# Substitutions in a minibinder against UPF0102 protein DDW77_12775

The target was the UPF0102 protein DDW77_12775 from Verrucomicrobiae.

Target sequence: MSALNPFTGGSSLPDHLQRGQYGEKLARRFLQRRGLKYLTRNYASVRGEIDLLFRECQTLVFVEVRTRTGEQWQSPAASVDRAKKRRLMHAAKDYLQELEVVVPYHRFDIVEVILKRNRGLVTIRHIAGAFVSEILSPQGNH

Starting binder sequence: MTEIERIRRKGRRALDLAGLFSDPELYRKGAALYRRIMATDDPAEAAAILEEFYDLLRRHPGIRMK

All structures and binding outcomes described here were computed, not measured.

## R13->K

Substituting R13->K in the binder's first helix was predicted to make binding far worse. R13 had rested against target Y43, Y95 and E98 and formed a salt bridge with E98. The lysine candidate could not be placed reliably on the target. Lysine keeps the charge, so arginine's reach and flat guanidinium group probably mattered too.

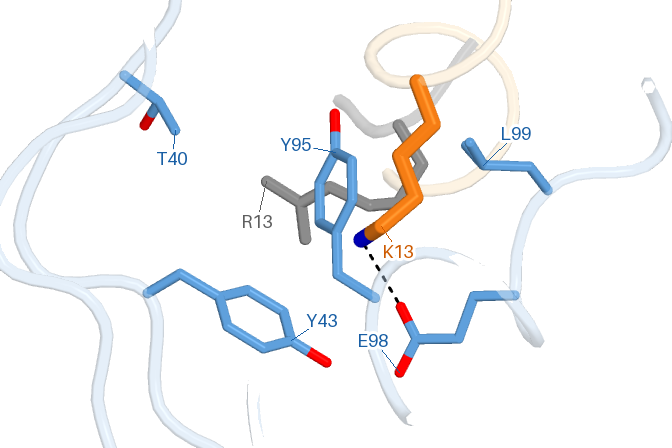
R13->K near target Y43, Y95 and E98, with the old side chain in gray, the new one in orange and target residues in blue. Here and below, any dashes link polar atoms that lie close in one sampled model; a bond that most other predictions lack is treated as absent in the text.

## G19->W and R64->F

The candidate combining G19->W in helix 1 with R64->F in the C-terminal loop scored below the starting design. Both original residues had made hydrogen bonds through their backbones, G19 to target R55 and R64 to the backbone of target V102. The new binding geometry was uncertain, and neither aromatic substitution could be blamed alone.

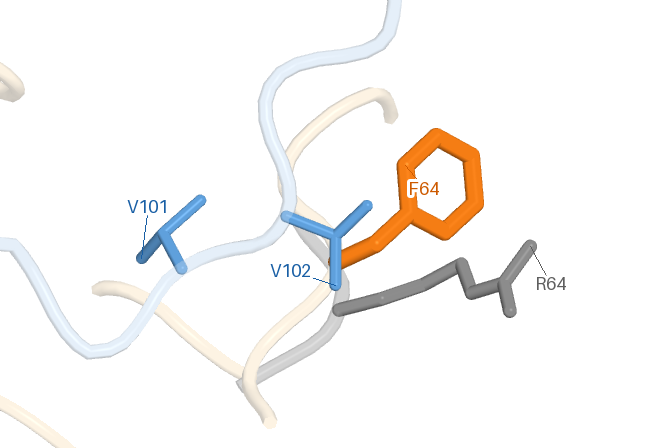
R64->F beside target V101 and V102.

## M65->F

With M65->F in the C-terminal loop, the binder was predicted to bind far better than the starting design. M65 had leaned on target E100, whereas F65 lay against target V101. A rigid, nonpolar ring plausibly found a better partner in valine than the flexible methionine had in glutamate. This candidate became the best design so far.

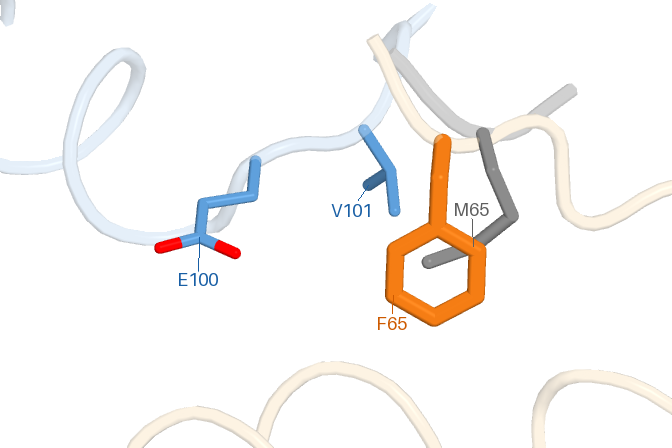
M65->F with target E100 and V101.

## G19->S and F65->K

Together, G19->S in helix 1 and F65->K in the C-terminal loop were predicted to destabilize the complex greatly relative to the best design so far. Beforehand, the G19 backbone had bonded to target R55 and F65 had covered target V101; afterward, no dependable arrangement emerged. Putting a charge beside that valine was a likely cost, although the serine may also have contributed.

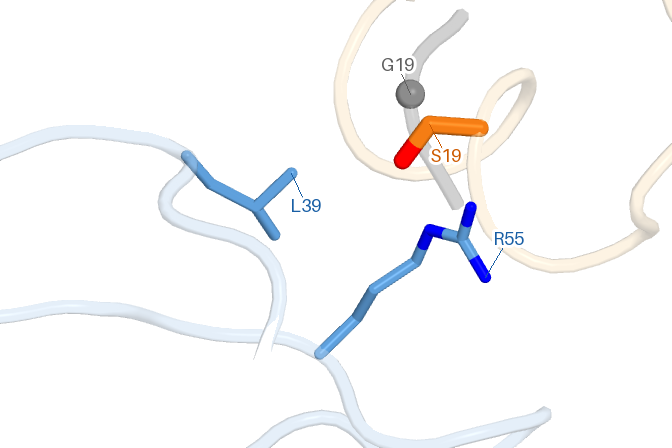
G19->S near target L39 and R55.

## R64->L

The loop substitution R64->L was inferior by the score to the best design so far. L64 retained the main-chain hydrogen bond that R64 had made with the backbone of target V102, so the contacts did not explain the decline.

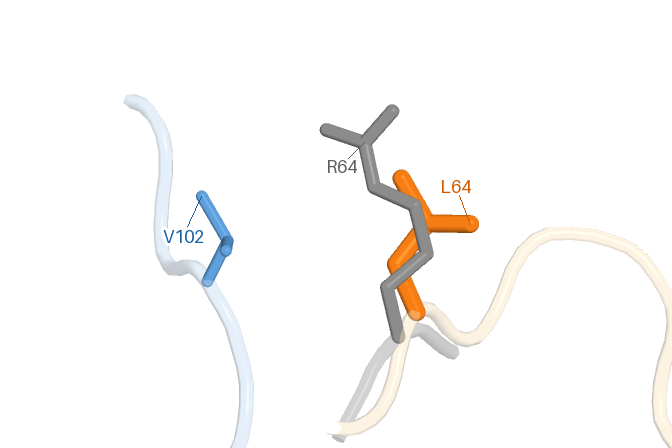
R64->L next to target V102.

## R64->V

At the same loop position, R64->V scored about level with the best design so far and was not adopted. The backbone bond to target V102 again survived. Arginine's charge therefore seemed dispensable here, though the contacts left open why valine was tolerated when leucine was not.

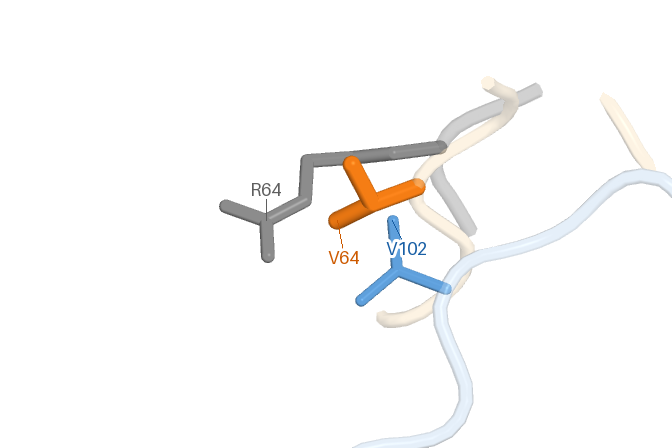
R64->V next to target V102.

## R9->E

By the model, R9->E in helix 1 left the binder far less likely to bind than the best design so far. R9 had donated a hydrogen bond to the backbone of target A44 and formed a salt bridge with target E98. The candidate had no trustworthy bound structure. Glutamate would be expected to lose both interactions and to repel E98.

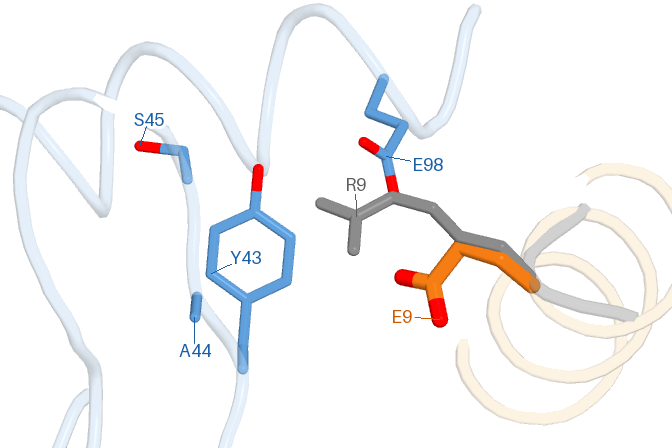
R9->E, laid onto the earlier design's pose, near target Y43, A44, S45 and E98.

## D16->T

The helix 1 substitution D16->T scored far below the best design so far. D16 had fitted against target T40 and Y95 and hydrogen-bonded to Y95, while T16 only grazed target L39, T40, L53 and Y95.

The changes spread along the helix: binder R9 lost its bonds to target A44 and E98, and binder R13 lost contact with target Y43. A new hydrogen bond from binder Y54 to target E100 did not compensate, nor did added contacts of binder R64 and F65 with target V102 and E100, respectively. Aspartate may thus have helped seat the whole helix.

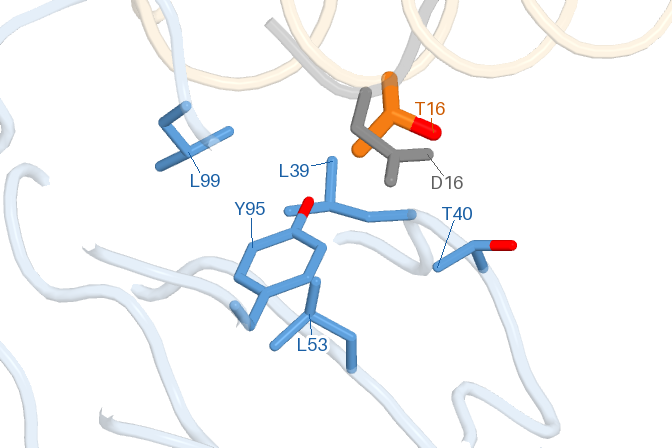
D16->T among target L39, T40, L53 and Y95.

## R13->L

Predicted binding became far worse when R13->L was made in helix 1 of the best design so far. Leucine still met target Y95 and E98 and added target L99, while binder R64 gained contact with target V102. However, arginine's contact with target Y43 and its salt bridge to E98 were gone. Taken with the lysine candidate, this suggested that neither nonpolar bulk nor positive charge sufficed at position 13.

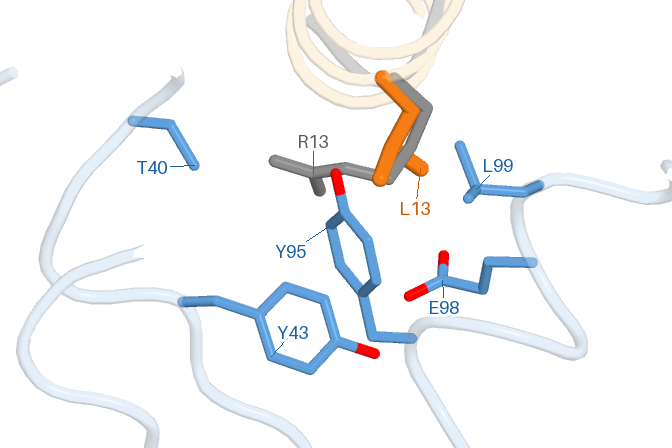
R13->L facing target Y43, Y95, E98 and L99.

## R9->N and K66->R

Pairing R9->N in helix 1 with K66->R at the C-terminus gave a candidate far inferior by the score to the best design so far. R9 had linked target A44 and E98. K66 had lain along target E100 and V101, sharing a backbone hydrogen bond with E100.

The modelled complex was too uncertain to show what replaced these contacts. Short, neutral asparagine could not keep the salt bridge to E98, but its effect was not separated from that of K66->R.

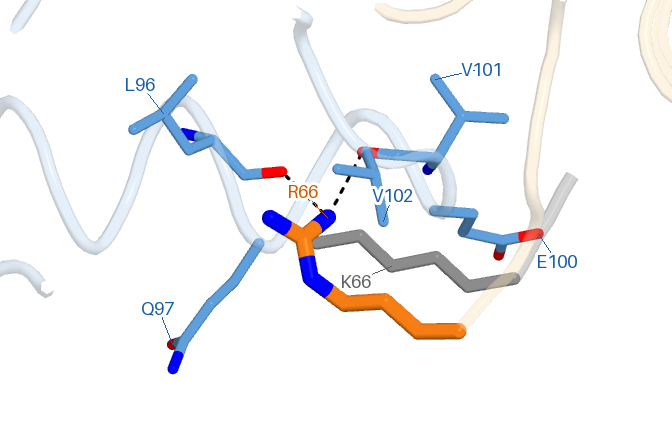
K66->R alongside target E100, V101 and V102.

## D16->I

D16->I in helix 1 was predicted to destabilize the complex severely compared with the best design so far. Aspartate had contacted target T40 and Y95, whereas the isoleucine candidate found no well-defined position. Its side chain cannot accept a hydrogen bond from Y95, and its beta-branching, shared with threonine, may also have suited the helix poorly.

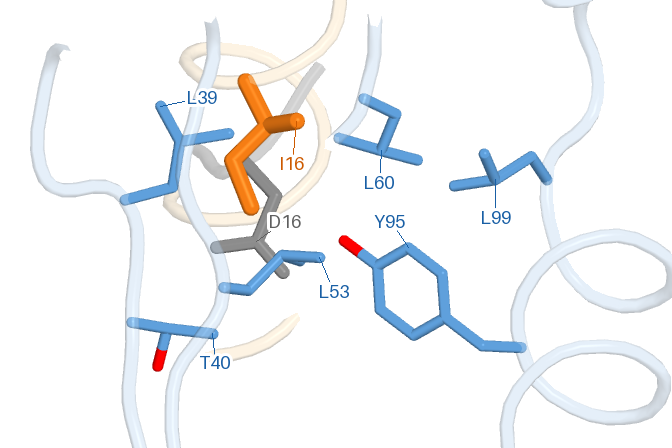
D16->I surrounded by target L39, T40, Y95 and L99.

## S22->D and Y54->R

The candidate carrying S22->D, in the loop after helix 1, and Y54->R, in helix 3, was predicted to bind better than the best design so far. S22 had hydrogen-bonded to target R55, which D22 only brushed. Y54 had lacked a consistent partner on the target, while R54 formed a salt bridge with target E100.

Each substitution placed a charge near an opposite one on the target, so better electrostatic matching was a reasonable explanation, but neither was tested alone. Both were carried forward with F65.

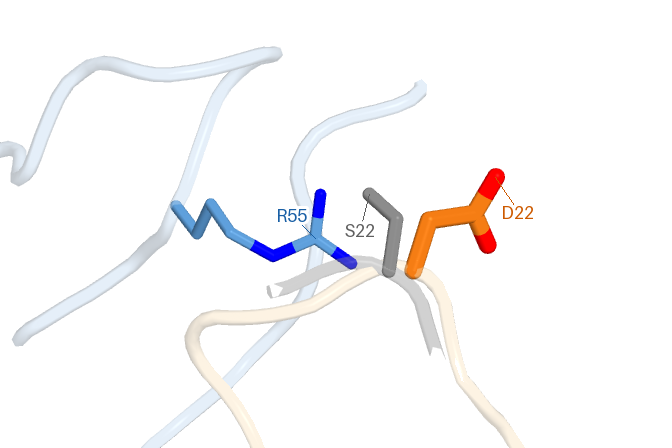
S22->D near target R55.

## L20->Y

Introducing L20->Y at the end of helix 1 left predicted binding essentially unchanged from the best design so far. L20 had nestled against target L39 and R55, with a backbone hydrogen bond to R55. Tyrosine kept both interactions with R55, exchanged L39 for target Q58 and V103, and hydrogen-bonded to the Q58 backbone. Binder F65 also picked up target E100. Gains and losses apparently balanced, and L20 was retained.

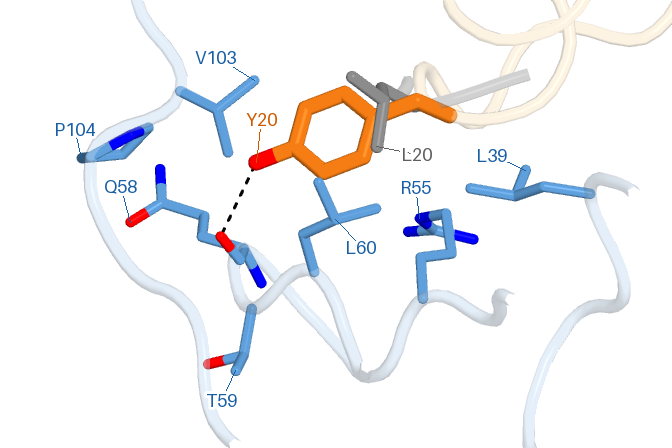
L20->Y among target L39, R55, Q58 and V103.

## D16->Q

With D16->Q in helix 1, the model rated the candidate far less likely to bind than the best design so far. Aspartate's contacts with target T40 and Y95 gave way to an unresolved interface. Glutamine can form hydrogen bonds and suits helices, so polarity and helix preference seemed insufficient. Across all three replacements, the likeliest requirement was a short, negatively charged side chain positioned to meet Y95.

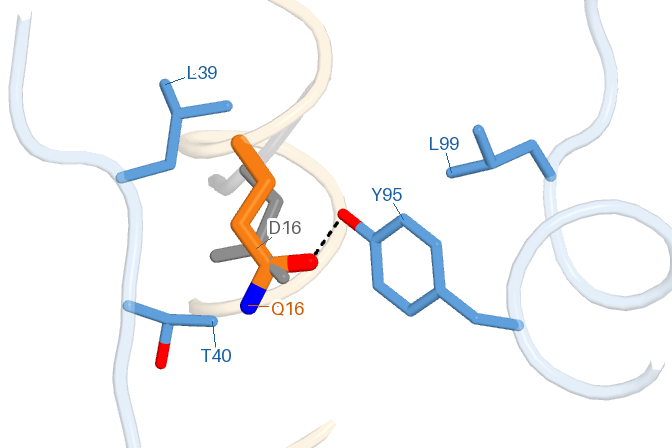
D16->Q near target L39, T40, Y95 and L99.

## L20->Q

L20->Q, at the end of helix 1, scored far below the best design so far. Glutamine preserved leucine's contacts with target L39 and R55, including the backbone hydrogen bond, and binder R9 added a contact with target E98. The contacts alone did not account for the drop. One possibility was that partly burying a polar amide carried a cost that leucine and the tyrosine ring avoided.

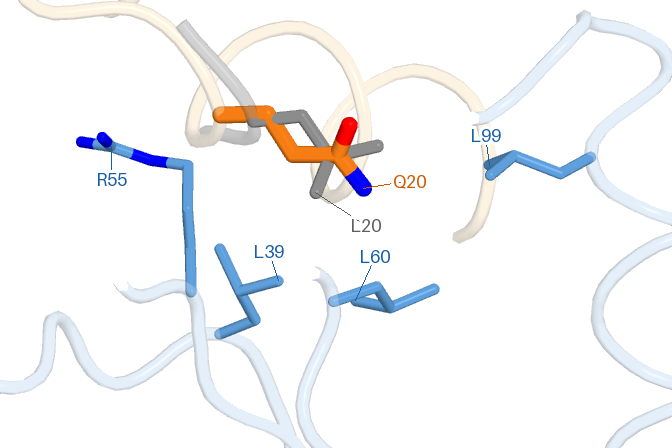
L20->Q beside target L39, R55, L60 and L99.

## F21->Y

The substitution F21->Y, in the loop after helix 1, was predicted to stabilize the complex relative to the best design so far, and it was kept. Both rings made only glancing contact with target R55, so the contacts offered no clear reason for the benefit of the added hydroxyl.

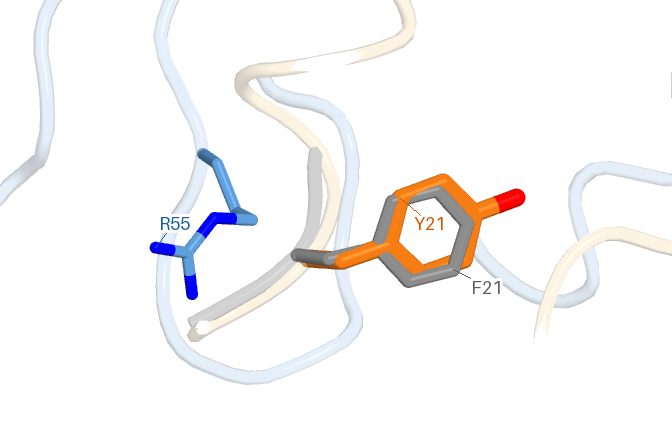
F21->Y near target R55.

## The design with F21->Y, S22->D, Y54->R and M65->F

The best design overall carried these four substitutions. It was predicted to bind far better than the starting design, and its interface was modelled with confidence.

Final binder sequence: MTEIERIRRKGRRALDLAGLYDDPELYRKGAALYRRIMATDDPAEAAAILEEFRDLLRRHPGIRFK

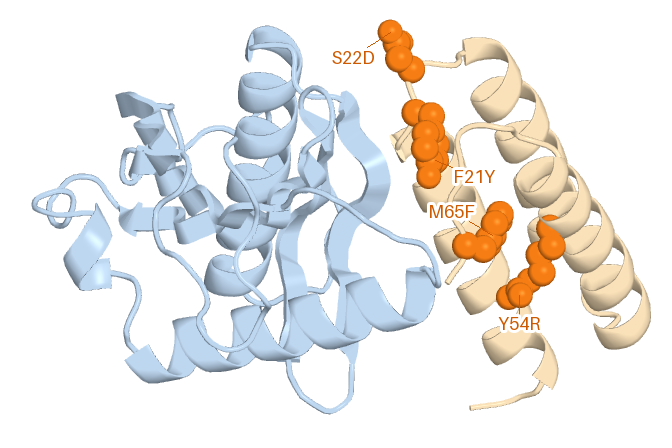
The whole final complex, with the target in pale blue, the binder in pale orange and the side chains that differ from the start as orange spheres.

## What the predictions favored

Helix 1 carried much of the modelled interface. The predictions favored arginine at binder position 9, bridging target A44 and E98, and at position 13, lying against target Y43 and Y95 while pairing with E98. They favored aspartate at position 16, bonded to target Y95. Position 20 suited a largely nonpolar side chain: leucine contacted target L39, R55 and L60 in the final complex, and tyrosine had scored similarly. Binder R12 bonded to the backbone of target L39 and binder L17 met target V101, but neither was varied. Binder G19 was replaced only in double substitutions, both of which scored lower, so glycine remained the cautious choice.

The binder's C-terminal loop supplied a second anchor, with positions 64 and 66 pairing their backbones with target V102 and E100. Position 64 accepted arginine or valine, while leucine scored lower. Phenylalanine at position 65, against target V101, gave the largest predicted gain. Around the edge, the predictions favored binder Y21 and the combination of D22 and R54.

The changes to avoid, according to the predictions, were reversing the charge at binder position 9, replacing R13 or D16 even with a related residue, and putting a polar amide at position 20. Lysine at position 65 and asparagine at position 9 also looked unfavorable, although each was tested only alongside another substitution.